# Tuning a nanobody interface, mutation by mutation

The target is the methylated-DNA-[protein]-cysteine S-methyltransferase DNA binding domain-containing protein from Alteromonadales.

Target sequence: MIKHVESLSETDKLTPAERIWHTVRLIPPGKVAAYGKIADLAGLPGRARYVGYCLRNLPDSLTLPWHRVLLSSGQIAFKAGTPQAIRQQALLENEHVRVSNNRVNLTEFGWQPSLDVLLHELVF

Starting nanobody (VHH), numbered sequentially along the chain: EVQLVESGGGLVQPGGSLTLSCAASGSTSNINPMAWYRQAPGKKRELVAGILRSGYAAYMDSVKGRFTISRDNAKNSVYLQMNSLRAEDTAVYYCAAIVRSYSSGGRRLRYWGQGTLVTVSS

Modelled complex:
Amino acid sequence: MIKHVESLSETDKLTPAERIWHTVRLIPPGKVAAYGKIADLAGLPGRARYVGYCLRNLPDSLTLPWHRVLLSSGQIAFKAGTPQAIRQQALLENEHVRVSNNRVNLTEFGWQPSLDVLLHELVF
Amino acid sequence: EVQLVESGGGLVQPGGSLTLSCAASGSTSNINPMAWYRQAPGKKRELVAGILRSGYAAYMDSVKGRFTISRDNAKNSVYLQMNSLRAEDTAVYYCAAIVRSYSSGGRRLRYWGQGTLVTVSS
Repeated sequence: MIKHVESLSETDKLTPAERIWHTVRLIPPGKVAAYGKIADLAGLPGRARYVGYCLRNLPDSLTLPWHRVLLSSGQIAFKAGTPQAIRQQALLENEHVRVSNNRVNLTEFGWQPSLDVLLHELVF
Repeated sequence: EVQLVESGGGLVQPGGSLTLSCAASGSTSNINPMAWYRQAPGKKRELVAGILRSGYAAYMDSVKGRFTISRDNAKNSVYLQMNSLRAEDTAVYYCAAIVRSYSSGGRRLRYWGQGTLVTVSS
């Protein structure tokens, strides 16, 4: 018998920041995502600046692949030549993501969540 | 409550095209994502394609390049354009919508349509 409605899971409601952190954790190695895409996937369209805020305010106990999050142009948000930009480039290159002039080609390396992620793993 | 009604199923020859439609009604403002599933005779229901309110879409491997999911948020409708149809695409196609229900403690609910039959046969 096919029911017209079913409960998928009981989950505690996540705060907007927790949804963003969860979504960033889903970015696979070797892939990157723009701040705006993370906001959209977390159910917070238009909140790209808030994603930046959440990543800058990451709790010390939490480890996330923040290095996989870039500006919509593909540029690393830290100014070229700073220690932070150099570190992010190194982390990306260790995952075989090419970085040139502080920028990643989002067409080549942009994360495209799978169908399974879309329906089962995102939180809103 | 959300109600989903599929339409557009039918008989089509291999290589042909068909467009499925699904209209959502009721409390539709919180729907994200919407999806198409299909169930062939004697087989388990399988996820075919999904789309977010933003328009981001994903597909199962066997339909990539042949099927396109789209949605019209103003009409609360989702569509599945099916091209280059094959006999293996024969199935009942079901629309689904996922809604966060704040009146149910914020739980995510999946609603189903009644299904529409697609038959691909020469």

All structures and outcomes here are computed rather than measured, with each effect judged by comparing predicted interfaces.

## The CDR loops and the target's C-terminal end

Design 1 makes N32R, P33N, Y56F and Y111K in the starting nanobody, our first reference. Binder N32 and P33 rest on target F124, and binder Y111 on target V5. Binder Y56 lies against target P113 and L118, hydrogen bonding to the proline's backbone. The result is a poorer predicted binder. The new N33 bonds to the target backbone and R32 meets target V123, but F56 loses its hydrogen bond and K111 has no stable partner. Either loss could contribute.

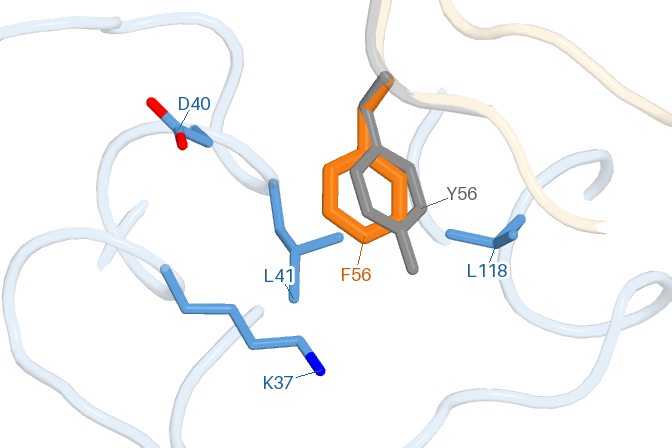
Y56F near target D40, L41 and L118, with the old binder overlaid on the new pose (old side chain gray, new orange, target blue). Each close-up shows one of several predicted models, with close polar atoms joined by dashes; the discussion ignores those that don't recur across predictions.

Design 2 makes Y56F alone, removing the hydroxyl from the ring beside target P113. It is inferior by the score. The phenylalanine only grazes target K37 and L118, which suggests that the hydroxyl's bond to the backbone holds the ring in place.

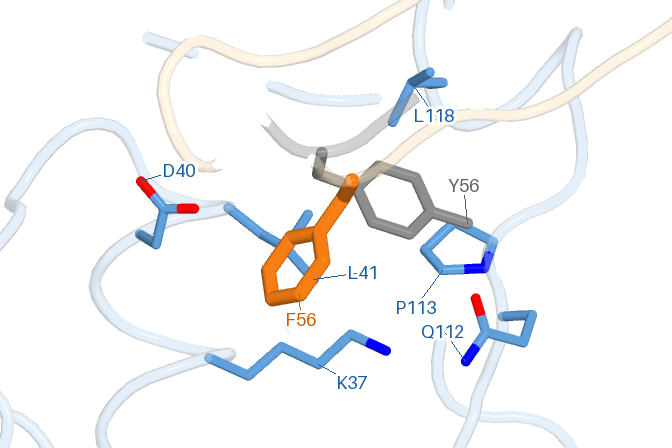
Y56F among target K37, Q112, P113 and L118.

Design 3 brings R100Y and R108K to CDR3. Binder R100 bonds to the backbone of target F124, while binder R108 touches target L8 and pairs with its backbone. This is a better predicted binder and becomes the reference. The new Y100 covers target V123 and F124 and bonds to the backbone of target L122. Binder K108 extends the pairing to target S9 and reaches the backbone of target L119 and H120. A ring plausibly suits the target's hydrophobic tail, though either mutation could supply the gain.

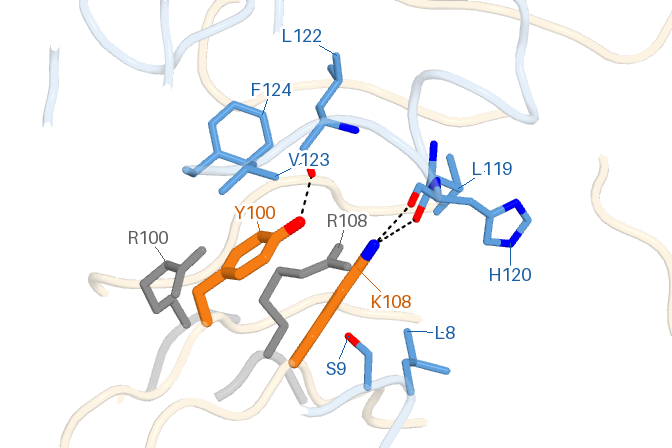
R108K and R100Y with target L8, S9, L119, H120 and L122 to F124.

Design 4 combines N32S, G50K, Y56N and L109E. Binder N32 touches target F124, Y56 holds target P113 and L118, L109 meets target S7, and G50 skims target L115, L118 and L119. The design is far inferior by the score. No reliable placement emerges, so its contacts cannot be read. One possibility is that lysine forces bulk and charge against the target's leucine-rich helix.

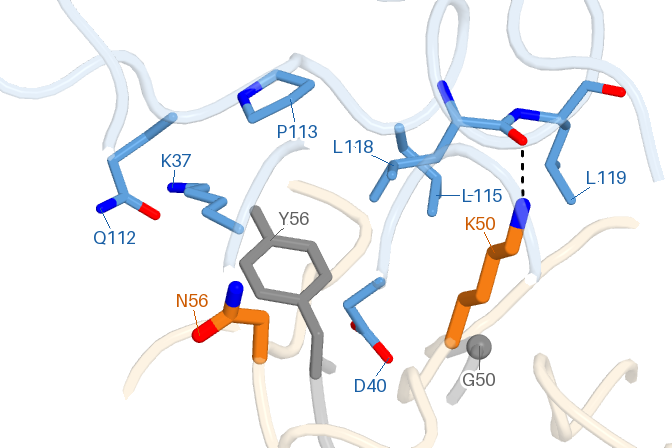
Y56N and G50K near target P113, L115, L118 and L119.

## CDR3 between the target's strand and tail

Design 5 introduces Y102E, L109Y, R110Y and Y111W. Binder Y102, L109 and Y111 contact target K13, S7 and V5, respectively. Binder R110 lies over target L8 and holds target E6 by backbone pairing and a salt bridge. This is a far poorer predicted binder. The salt bridge disappears, and binder positions 109 to 111 each meet a partner one residue earlier in the target. The strand pairing appears to slip out of register.

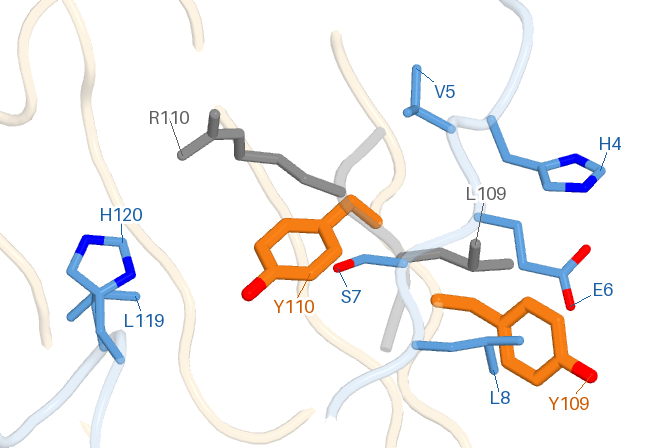
R110Y and L109Y along target H4 to L8.

Design 6 makes S103G, at a binder position with no lasting target contact. It is superior by the score and becomes the reference. Glycine finds no partner either, and binder K108 loses its bond to target H120, so contacts do not explain the gain. Glycine may let the loop turn more easily.

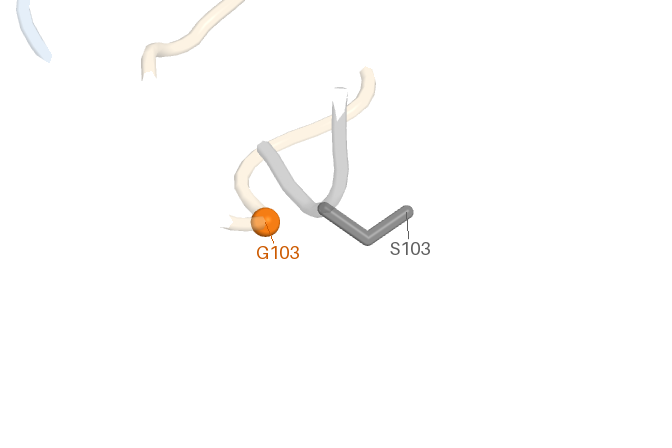
S103G, with no target residue near enough to show.

Design 7 carries P33M, Y100L, Y102S and R107K. Binder P33 touches target L119 and F124, Y100 grips the target's tail, and R107 brushes its strand. Binder Y102 leans on target K13 and bonds to the backbone of target F124. The combination is a poorer predicted binder. Although M33 reaches target L118 and K107 meets target E10, L100 keeps only target F124 and S102 disengages. Losing the tyrosines' hydrogen bonds is a likely cost.

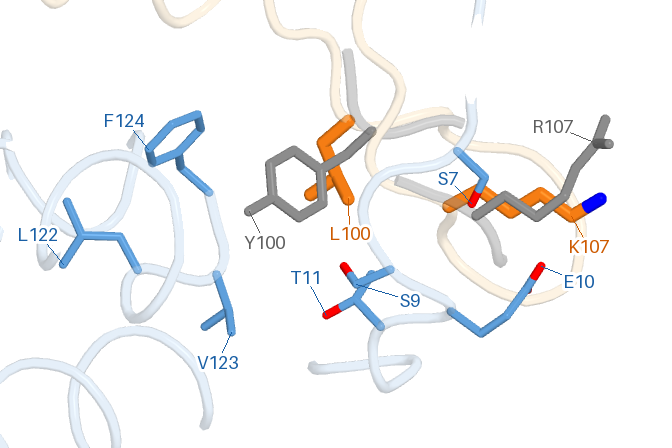
Y100L and R107K with target E10, T11, V123 and F124.

Design 8 makes N32K, P33M, Y100L and R110I. The first three positions all touch target F124, while binder R110 forms the salt bridge with target E6. By the score, it is inferior. Isoleucine preserves the backbone pairing and packing but has no charge to offer, and L100 scarcely reaches target F124. Both changes may matter.

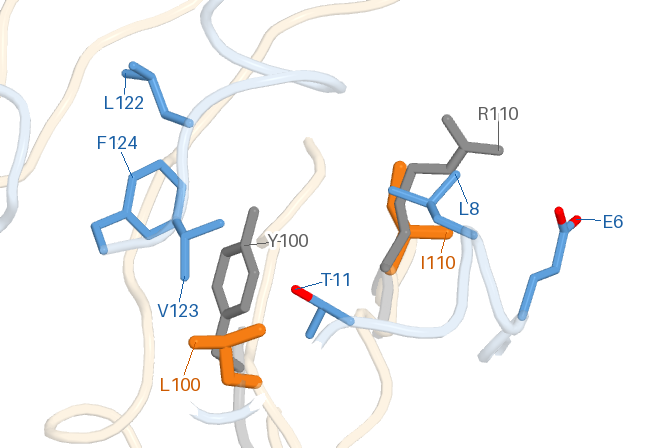
R110I and Y100L beside target E6, L8, V123 and F124.

Design 9 tests L109V, shortening the side chain that rests on target S7. It is a poorer predicted binder. Valine makes only glancing contact with target V5, E6 and L8. Although valine generally suits strands, leucine's extra reach seems useful here.

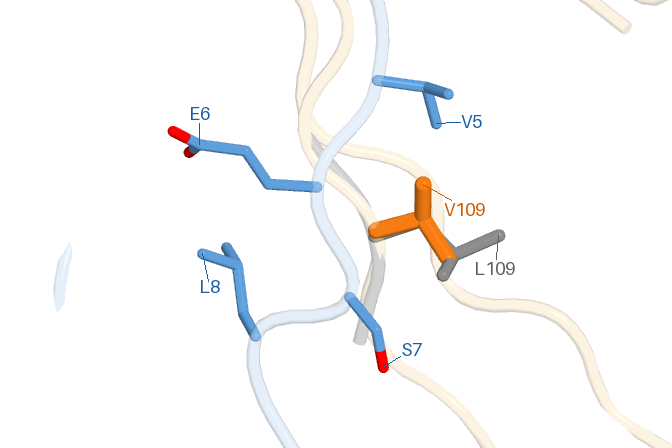
L109V opposite target V5 to L8.

Design 10 makes Y111N, replacing the ring that lies on target V5. The result is inferior by the score. Asparagine still touches that valine, but elsewhere binder P33, Y100 and Y102 lose their packing against target L119, V123 and K13, respectively. The small side chain may seat the whole nanobody less well.

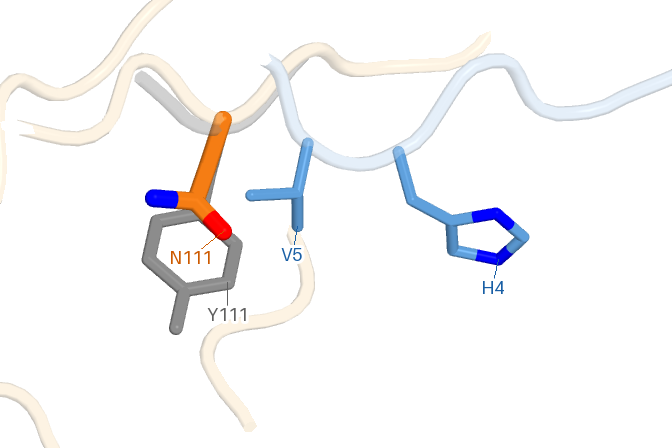
Y111N beside target H4 and V5.

Design 11 combines N32D, A57R, Y100H and L109I. Binder N32 and Y100 contact the target's tail, A57 grazes target L118, and L109 meets target S7. It is a poorer predicted binder. Histidine still covers the tail, though its hydrogen bond moves from target L122 to F124. The new D32 stays on target F124, R57 has no steady partner, and I109 only skims the strand. That echoes valine, hinting that β-branching fits poorly at 109, but the effect is not isolated.

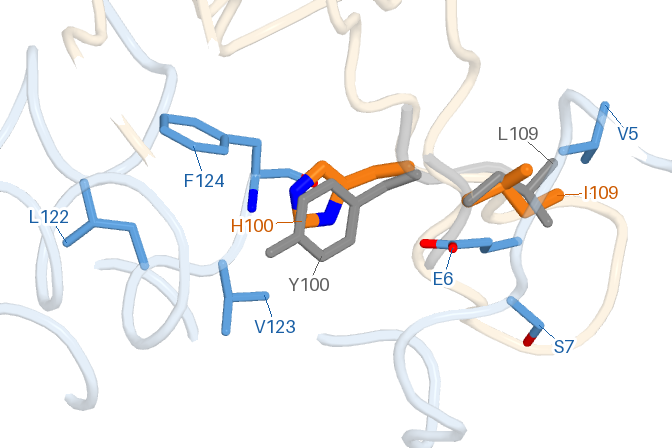
Y100H and L109I with target V5 to S7 and L122 to F124.

Design 12 introduces S54T, I98R, Y102D and R110Y. Binder S54 hydrogen bonds to target D40, I98 touches target L119, Y102 spans target K13 and F124, and R110 pairs with target E6. The design is far inferior by the score. The nanobody shifts: Y110 pairs with target H4, and backbone bonds to target L8, S9 and T11 vanish. Both designs containing R110Y thus lose the register, although both also put an acid at 102, leaving the cause uncertain.

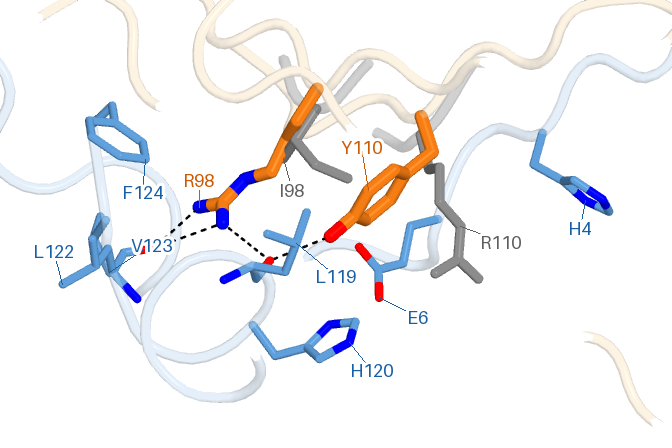
R110Y and I98R near target H4, E6 and L119.

Design 13 pairs Y102A with L109E, changing the tyrosine on target K13 and F124 and the leucine on target S7. This is a poorer predicted binder. Alanine makes no lasting contact, and glutamate turns to target V5. The lost tyrosine contacts may be responsible, as may placing an acid near target E6.

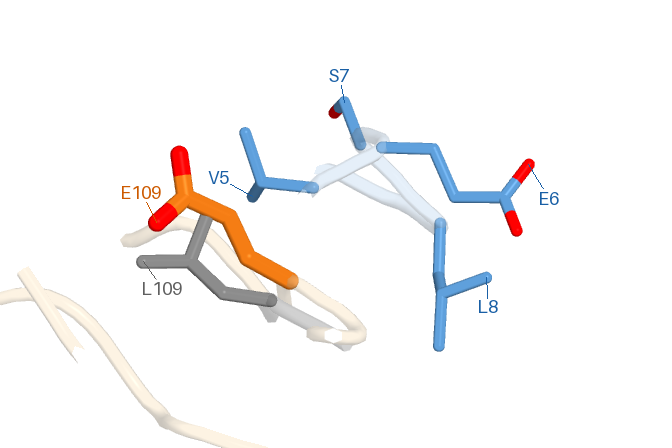
L109E facing target V5 to L8.

Design 14 makes Y100L and Y102S, replacing both tyrosines that bond to the backbone of the target's tail. It is inferior by the score. Leucine only brushes the tail, and serine has no stable partner. These two mutations from design 7 are therefore unfavorable without the others, probably because the tail is held more loosely.

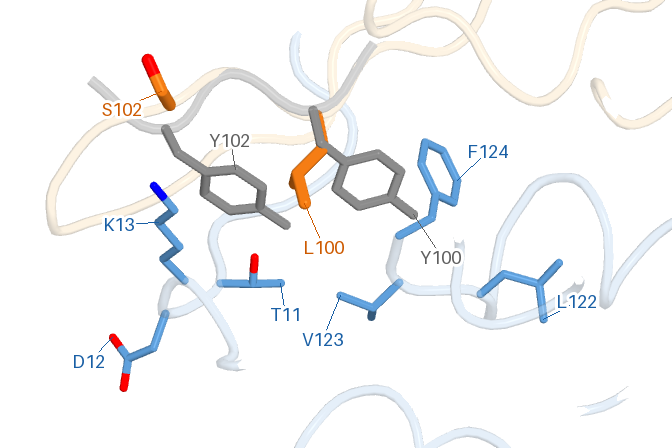
Y100L and Y102S with target K13 and L122 to F124.

## CDR2 and the tip of CDR3

Design 15 carries L52H, R53K, G105K and G106V. Binder L52 touches target L118, L122 and F124, and G106 pairs with the backbone of target T11. Binder R53 and G105 have no steady partners. The design is a better predicted binder and becomes the reference. Now H52 bonds to the backbone of target L41, K53 rests on target F124, and K105 forms a salt bridge with target D12. Binder V106 keeps the pairing and adds contact with target K13. A positive charge plausibly suits this acidic stretch, but no single mutation can take the credit.

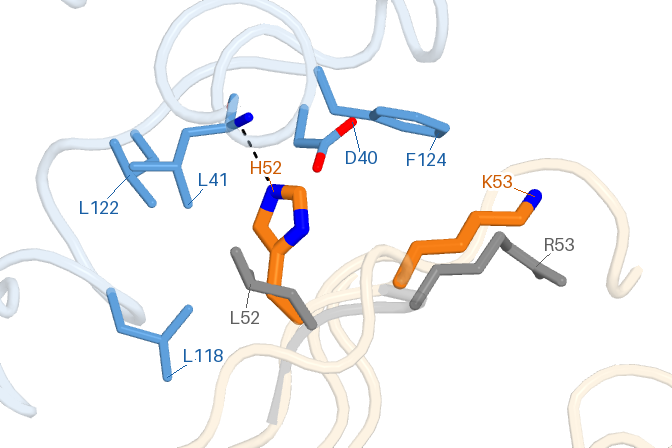
L52H and R53K among target L41, L118, L122 and F124.

## The paired strands and the CDR2 edge

Design 16 makes Y100L, R107K, L109Y and R110I. Binder Y100 now bonds to the backbone of both target L122 and F124, while R107, L109 and R110 meet target E10, S7 and E6, respectively. It is inferior by the score. Packing along the strand survives, with Y109 also reaching target V5. The likely costs are the lost hydrogen bonds at 100 and salt bridge at 110, as in design 8.

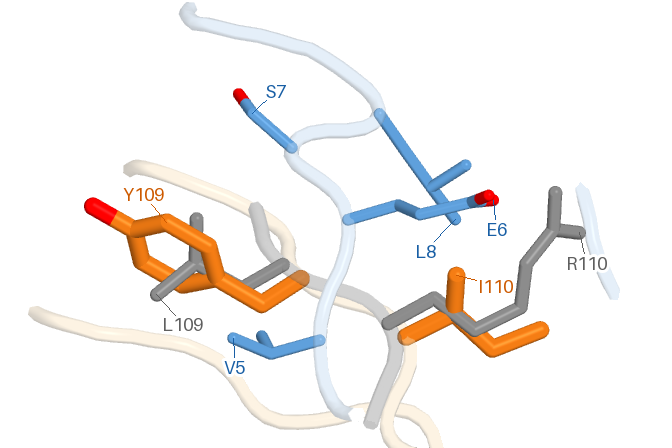
R110I and L109Y along target V5 to L8.

Design 17 tests Y111R, where the tyrosine lies against target H4 and V5. It is about level by the score, so the reference stays. Arginine retains the contact with target V5. Given the result with asparagine on an earlier reference, length may matter more here than an aromatic ring.

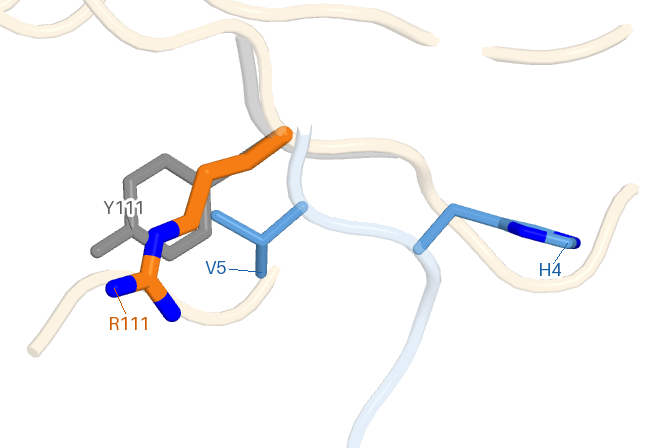
Y111R beside target H4 and V5.

Design 18 makes Y56R. The tyrosine nestles among target L41, Q112 and P113, bonding to the proline's backbone. The result is a far poorer predicted binder. Arginine loses that bond and sits close to target K37, while binder N32, K53 and Y102 let go of target F124. Charge repulsion probably compounds the loss of the anchor seen with phenylalanine.

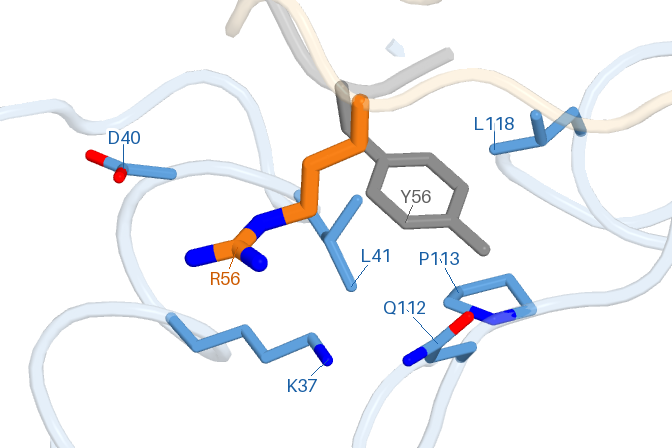
Y56R among target K37, L41, Q112 and P113.

## The whole interface

Design 15 is the best overall, a far better predicted binder than the start, with a confidently modelled interface. It carries L52H, R53K, R100Y, S103G, G105K, G106V and R108K.

Final sequence: EVQLVESGGGLVQPGGSLTLSCAASGSTSNINPMAWYRQAPGKKRELVAGIHKSGYAAYMDSVKGRFTISRDNAKNSVYLQMNSLRAEDTAVYYCAAIVYSYGSKVRKLRYWGQGTLVTVSS

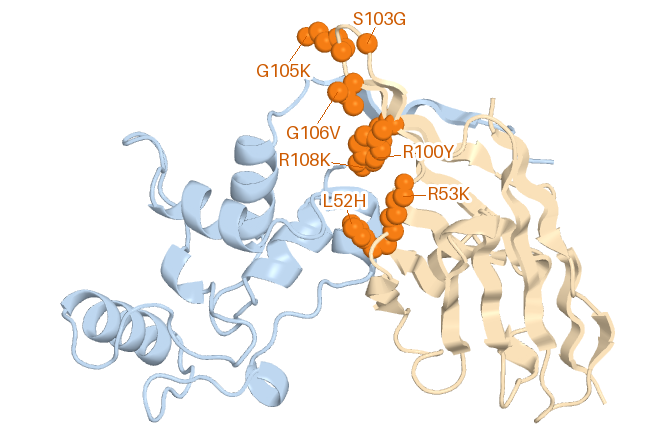
The final complex, with the target pale blue, the binder pale orange and the mutated side chains as orange spheres.

The predictions favor a binder whose V106, K108, R110 and W112 pair backbone to backbone with the target between H4 and T11. Along this stretch they prefer leucine at 109, a long side chain at 111 and glycine at nearby 103. Combined mutations also point to positive charges at 105 and 110, facing target D12 and E6.

At the target's other end, the models place binder P33, A35, L47 and A58 as a nonpolar surface against target L115 and L119. They favor tyrosines that reach exposed backbone: most clearly at 56, against target P113, and with less direct evidence at 100 and 102, against the tail.

The predictions argue against removing the hydroxyl at 56, placing a positive charge there beside target K37, or trimming the tail-binding tyrosines. They also disfavor combinations that pull the paired strands out of register.